The target is a Sel1 repeat family protein from Haemophilus. Its binding site spans several helices and their connecting loops, mixing hydrophobic patches with polar and charged side chains.

Target sequence: MRFTKTLLTTALLGASVFSFQSTAWAIEQQKDFMLKLVPPLAERGDAKAQALLGKMYEEGVGVKQDNVKAVKWYRRAAEQGYADAQLNLGNMYVSGRGVKEDNFEAVKWYRQAAEQGNAKAQFMLGAAYLFGEGVQVNKSLAKEWLGKACDNGEKMGCEYYGKLNRGEL

Starting nanobody: EVQLVESGGGVVQPGRSLRLSCAASGFIIYPRIMSWVRQAPGKGLEWIGDIYSSTNPNYNPSLKSLVTISRDDSTNTLYLQMNSLRAEDTAIYYCAKVRSDGGNGFDLWGKGTLVTVSS

Modelled complex:
Amino acid sequence: MRFTKTLLTTALLGASVFSFQSTAWAIEQQKDFMLKLVPPLAERGDAKAQALLGKMYEEGVGVKQDNVKAVKWYRRAAEQGYADAQLNLGNMYVSGRGVKEDNFEAVKWYRQAAEQGNAKAQFMLGAAYLFGEGVQVNKSLAKEWLGKACDNGEKMGCEYYGKLNRGEL
Amino acid sequence: EVQLVESGGGVVQPGRSLRLSCAASGFIIYPRIMSWVRQAPGKGLEWIGDIYSSTNPNYNPSLKSLVTISRDDSTNTLYLQMNSLRAEDTAIYYCAKVRSDGGNGFDLWGKGTLVTVSS
Repeated sequence: MRFTKTLLTTALLGASVFSFQSTAWAIEQQKDFMLKLVPPLAERGDAKAQALLGKMYEEGVGVKQDNVKAVKWYRRAAEQGYADAQLNLGNMYVSGRGVKEDNFEAVKWYRQAAEQGNAKAQFMLGAAYLFGEGVQVNKSLAKEWLGKACDNGEKMGCEYYGKLNRGEL
Repeated sequence: EVQLVESGGGVVQPGRSLRLSCAASGFIIYPRIMSWVRQAPGKGLEWIGDIYSSTNPNYNPSLKSLVTISRDDSTNTLYLQMNSLRAEDTAIYYCAKVRSDGGNGFDLWGKGTLVTVSS
């Protein structure tokens, strides 16, 4: 059972101390109910629900953890162009979770998400060009994508852009 | 050059804690699965655990109460926290990158850092 710490932290900050556990219980019950709605929405083709169901299987939240099913649902959302799912599918290929490790396939998905402005995917694509992972090394393209990732708020993009610009990479 | 470099080893008294670091260069550890392994003198390799994300480590059941694996993807660094150290924890400690087919293999190893637990 894993949710973003931001959501749980926000809910806890909004509750008084003496009612804290009842507020947390109510939020937990609402989360459990909402999570039961995700699989039917994903089955009907909702891309956000498909990506969320993929994440639920990857983390074992509301369902038994299963990387093969995570990849299945991420792919369905990614094929609809949902950038967060394209990023997550790329990550599954890089780590070999639920699919055989394949940096070429990962770069394919990262590029689609990066072209939509997904900052983490822009960083991953830049890193791929920097280190020759799934593509031939190309420091000029690496610098371009790392710079875009930095501009879009990805701290690692800023760090690696700077190192490359200074000749440290 | 693709490499992993461990640091933080040394001589430590029994009962104390120690934190090892593993710096990766030539590749990005996110979102790869990273692992810690150790080898005590005269013994085979012992898997300590692995980690995919900062919230998803897996441990050797015999060591789970003694160790914590973490990662800081922004600094490209893997960590091993060891507590309540004993003489039998004396070993060379390695970080490694896990192969795509799971826990039977590693395709990149660090050089190791020696931890000696001794009074």

Both chains are numbered sequentially, without an antibody scheme. Every structure and outcome here is a computational prediction, not a lab measurement.

At the start, CDR1 supplied most of the interface. Its I28 lay against target F123, F131 and Y160, its Y30 hydrogen-bonded to target N91, and its R32 formed a salt bridge with target E133. Each round applied swaps to the template, the best design so far.

## Round 1: Y30W/K97S

The Y30W/K97S variant lost much of the template's predicted binding strength. Binder Y30 had touched target K120 and M124 besides bonding to N91, while binder K97 had no stable contact. The variant had no reliable placement. Tryptophan may be too bulky here, though either swap could be responsible.

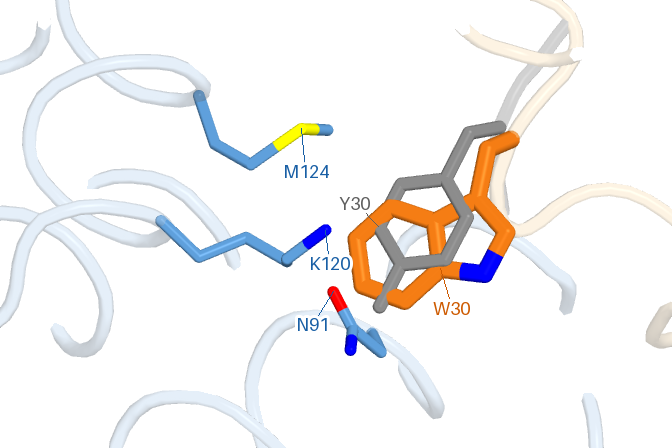
Y30W, with the old side chain in gray, the new one in orange and target N91, K120 and M124 in blue. Each close-up shows one of several predicted models, with close polar atoms joined by dashes; only those that persist from model to model count as bonds in the text.

## Round 2: P31L/Y52R

For predicted binding, P31L/Y52R was detrimental. Leucine lost proline's contact with target V94, and neighboring binder Y30 lost its hydrogen bond. In CDR2, a ring resting on target R97 became a positive charge beside it, which suggests repulsion.

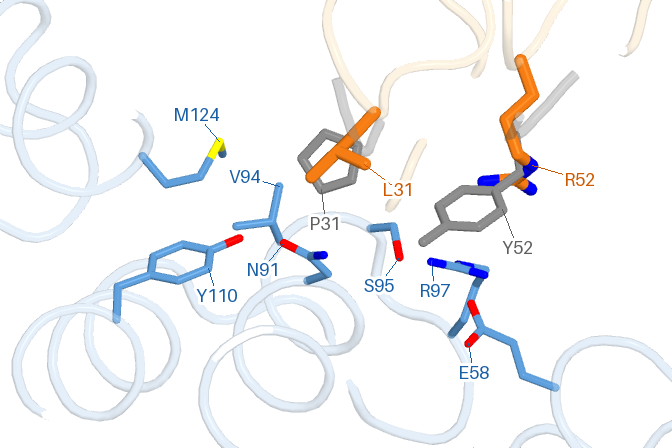
P31L/Y52R near target N91, V94 and R97.

## Round 3: F27N/Y30D/Y52F/S100G

The modelled effect of F27N/Y30D/Y52F/S100G was sharply reduced engagement. The swaps altered side chains that had met target N91, M124, R97 and E101, and no dependable pose emerged. Aspartate is plausibly a poor substitute for a packed aromatic ring, but its effect was not isolated.

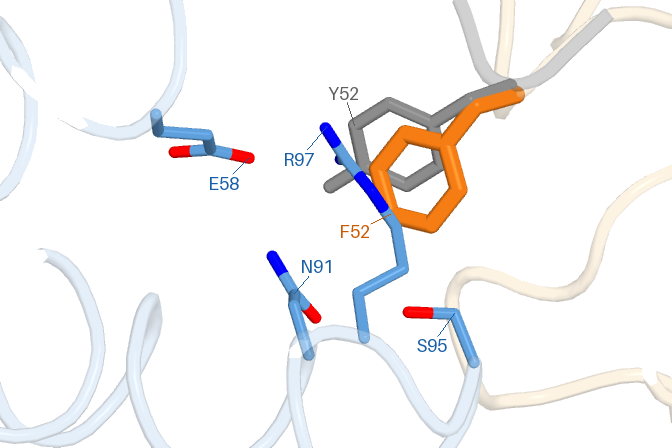
Y52F, laid onto the earlier design's pose, near target E58 and R97.

## Round 4: Y30F/N56Q

Y30F/N56Q was expected to leave binding about the same, and the template stayed. Phenylalanine still touched target N91 and M124, without the hydrogen bond or K120 contact, while binder Q56 just grazed target E59. The ring at position 30 may matter more than its hydroxyl.

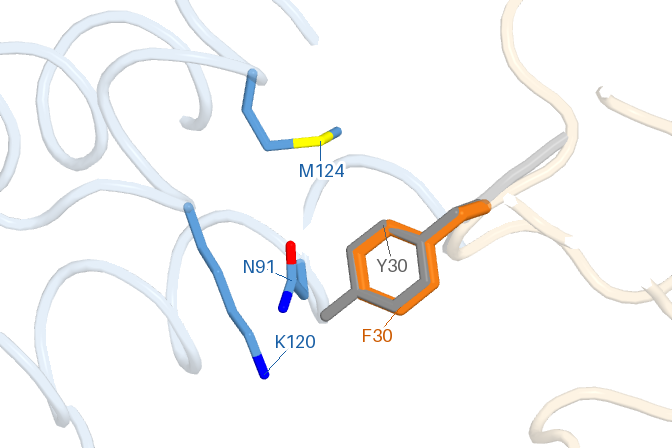
Y30F beside target N91, K120 and M124.

## Round 5: I28V/R99K

I28V/R99K helped predicted binding and became the template. The smaller valine kept target F123 and Y160, trading F131 for M124 and A127, perhaps by sitting closer against the helix. Neither side chain at binder position 99 made a lasting contact, but adjacent S100 gained a hydrogen bond to target E101. Either swap may have contributed.

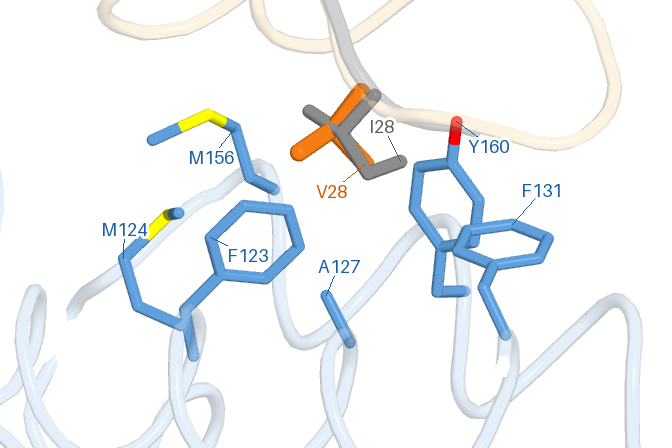
I28V among target F123, M124, A127, F131 and Y160.

## Round 6: G26L/Y30W

With G26L/Y30W in place, modelled engagement was far worse. Leucine reached target F131, and tryptophan packed against target N91, K120 and M124. However, the hydrogen bond to N91 disappeared and binder V28 left target A127. Since phenylalanine had managed without that bond, crowding or the loss of glycine's flexibility seems a likelier cause.

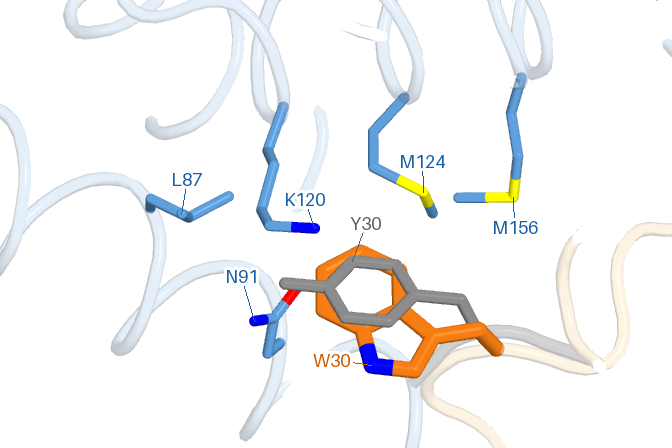
Y30W near target N91, K120, M124 and M156.

## Round 7: F27D/S100N

The predicted interaction of F27D/S100N was much weaker than the template's, with no trustworthy pose. Binder F27 had only brushed target F131, E133 and Y160, while binder S100 had bonded to target E101. An aspartate near E133 could be repelled, and asparagine may not fit where serine did.

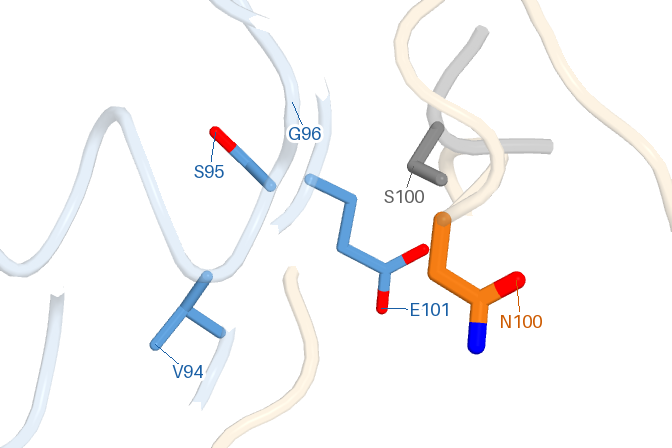
S100N beside target S95, G96 and E101.

## Round 8: G26T/F27Y/V28I/R32F

G26T/F27Y/V28I/R32F was highly detrimental to computed binding. Binder F32 lay against target V94 and S95 but could not replace arginine's salt bridge to E133, a plausible cost. Binder positions 26 and 27 also lost their light contacts, and position 28 exchanged target A127 for F131.

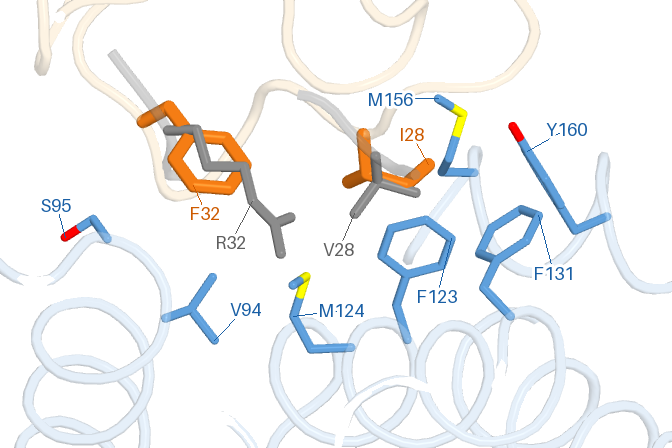
V28I/R32F near target V94, S95, F123 and F131.

## Round 9: V28I/P31L/R32M/Y52E

V28I/P31L/R32M/Y52E greatly reduced predicted engagement, leaving the binder's placement uncertain. Methionine removed the charge that had paired with target E133. Glutamate replaced a ring touching target E58 and R97, where attraction to one could come with repulsion from the other. The individual effects could not be separated.

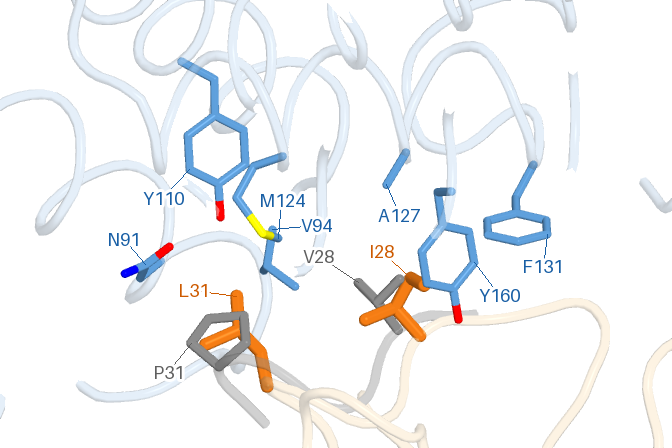
V28I/P31L near target N91, V94, M124 and Y160.

## Round 10: Y30V/S100T

There was reason to expect weaker binding from Y30V/S100T. Valine kept only target M156, apparently too short to reach N91 and M124 as well. Threonine stayed against target G96 but, despite having a hydroxyl, lost serine's hydrogen bond to E101.

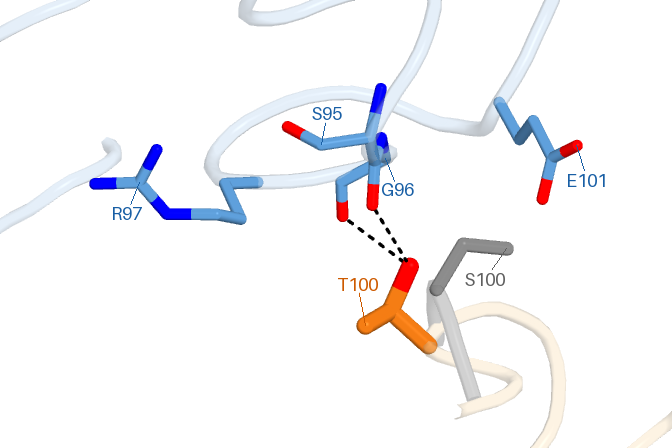
S100T beside target G96 and E101.

## Round 11: G26I/Y30V/I33D/K97N

G26I/Y30V/I33D/K97N severely hindered predicted binding. It removed both the binder's Y30 ring and the isoleucine resting on target R97. Aspartate might seem a natural partner for that arginine, but no convincing pose supported such a pairing.

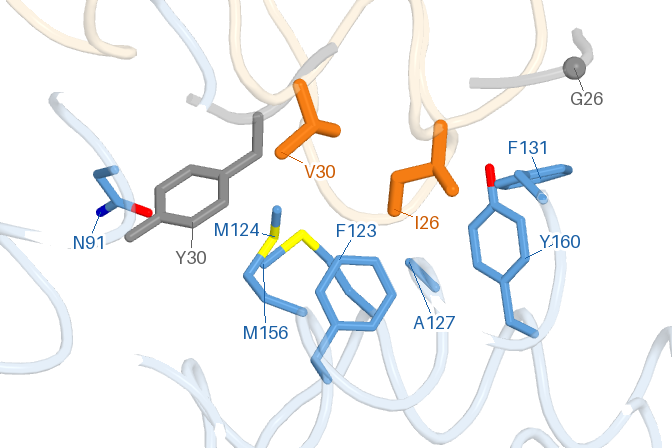
G26I/Y30V, laid onto the earlier design's pose, near target N91, M124 and F131.

## Round 12: F27Y/I33Y

With F27Y/I33Y, the target was predicted to be engaged about as well as by the template, which was kept. Binder Y27 skimmed the same residues as phenylalanine, and Y33 still leaned on target R97. Both positions seemed to have room for tyrosine.

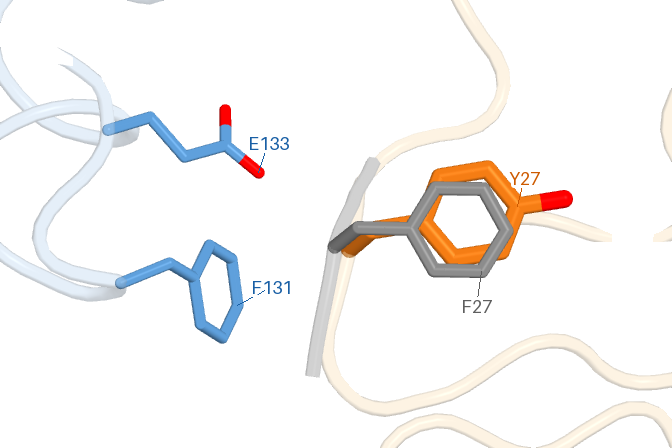
F27Y beside target F131 and E133.

## Round 13: P31A/V98K

The P31A/V98K variant gained predicted strength and became the template. Alanine kept target N91 but gave up V94 and M124, while binder Y30 regained target K120. Binder position 98 had no consistent contact before or after. These contacts do not readily explain the gain.

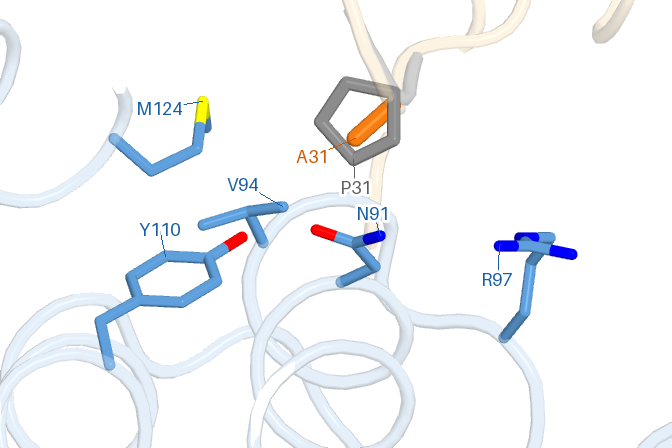
P31A near target N91, V94 and M124.

## Round 14: F27S/A31N

For modelled binding, F27S/A31N was strongly detrimental. Both new side chains made hydrogen bonds, serine to target E133 and asparagine to target N91. Meanwhile, binder Y30 lost its own N91 bond and K120 contact, and binder V28 lost target M124. The new polar contacts apparently could not pay for disturbed packing.

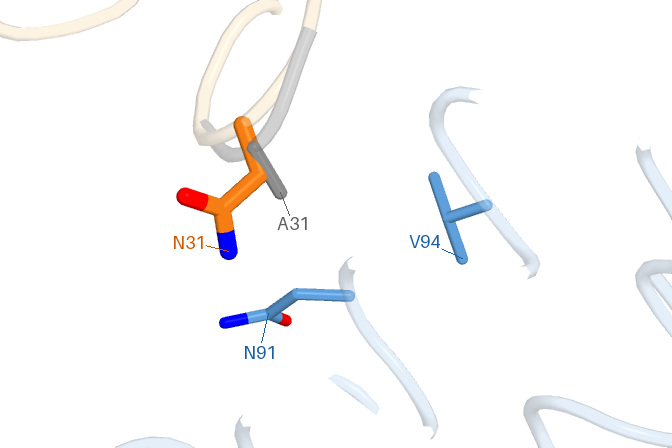
A31N beside target N91 and V94.

## Round 15: F27H/S100K

F27H/S100K reduced computed engagement. Histidine lost the faint contact with target Y160. Lysine touched target E101, but serine's hydrogen bond was gone and no salt bridge replaced it. Neighboring opposite charges do not necessarily pair.

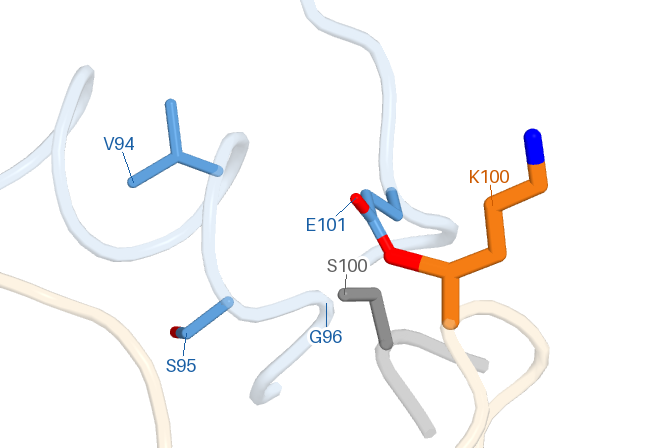
S100K near target G96 and E101.

## Round 16: T55D/N56K/G103P/N104G

T55D/N56K/G103P/N104G was expected to strengthen binding and became the template. None of the replaced residues had held a steady contact. Now binder D55 formed a salt bridge with target R2, while the other new residues remained without partners.

In CDR3, S100 released target E101, and binder D101 gained hydrogen bonds to target N67 and the G96 backbone, plus packing against R97. The proline and glycine may have reshaped the loop, though no swap can be credited alone.

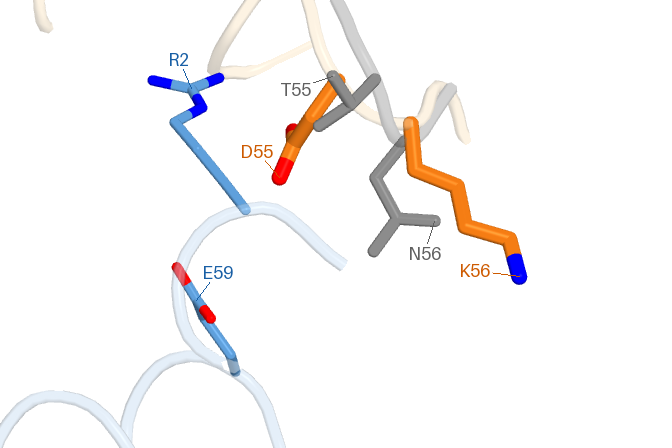
T55D/N56K near target R2 and E59.

## Round 17: F27W/Y30S/R32Y/Y52W

F27W/Y30S/R32Y/Y52W badly hindered predicted binding, and no reliable complex emerged. The template's Y30 had bonded to target N91, its R32 to target E133 and its Y52 to target R97. Large aromatics elsewhere probably could not compensate for losing the position 30 ring and the salt bridge.

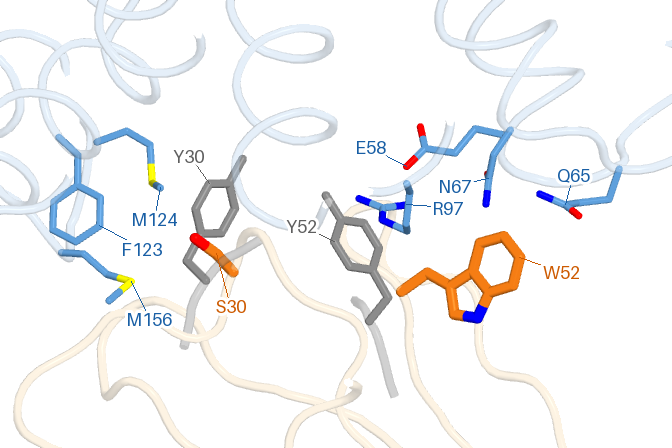
Y30S/Y52W near target E58, R97, M124 and M156.

## Round 18: F27M/D101I

With F27M/D101I in place, predicted engagement was worse than the template's. Isoleucine touched only target K100, abandoning aspartate's hydrogen bonds to target N67 and the backbone of G96 and G98. Methionine no longer brushed target Y160. The lost polar network is a likely, though unisolated, cause.

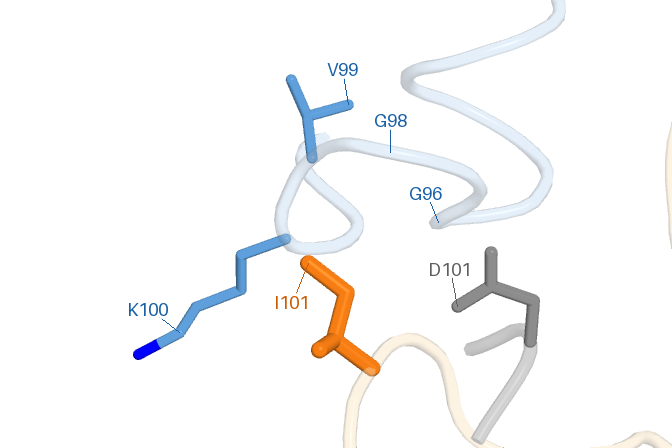
D101I, with the old binder laid onto the new pose, near target G96, G98 and K100.

## What this target wants

The best design came from round 16 and carried I28V/P31A/T55D/N56K/V98K/R99K/G103P/N104G. Its predicted binding was far better than the starting design's, with a confidently modelled interface.

Final sequence: EVQLVESGGGVVQPGRSLRLSCAASGFVIYARIMSWVRQAPGKGLEWIGDIYSSDKPNYNPSLKSLVTISRDDSTNTLYLQMNSLRAEDTAIYYCAKKKSDGPGGFDLWGKGTLVTVSS

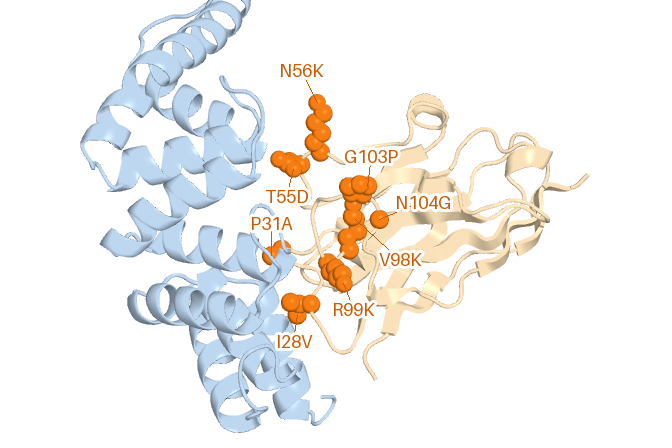
The final complex, with the target in pale blue, the binder in pale orange and side chains that differ from the start as orange spheres.

The predictions favor a binder anchored by CDR1. That means a compact hydrophobic residue at 28 against target F123, M124, A127 and Y160, tyrosine or phenylalanine at 30 by target N91 and M124, a small residue at 31, and arginine at 32 for target E133. Binder position 27 fared best as phenylalanine or tyrosine, despite its light contacts.

Around that core, they favor isoleucine or tyrosine at 33 and tyrosine at 52 against target R97, aspartate at 55 facing target R2, and aspartate at 101 bonding to target N67 and the nearby loop backbone.

They disfavor tryptophan or short side chains at 30, leucine or asparagine at 31, an uncharged residue at 32, a charged one at 52, and isoleucine at 101. Because swaps always came in groups, each of these preferences remains an inference.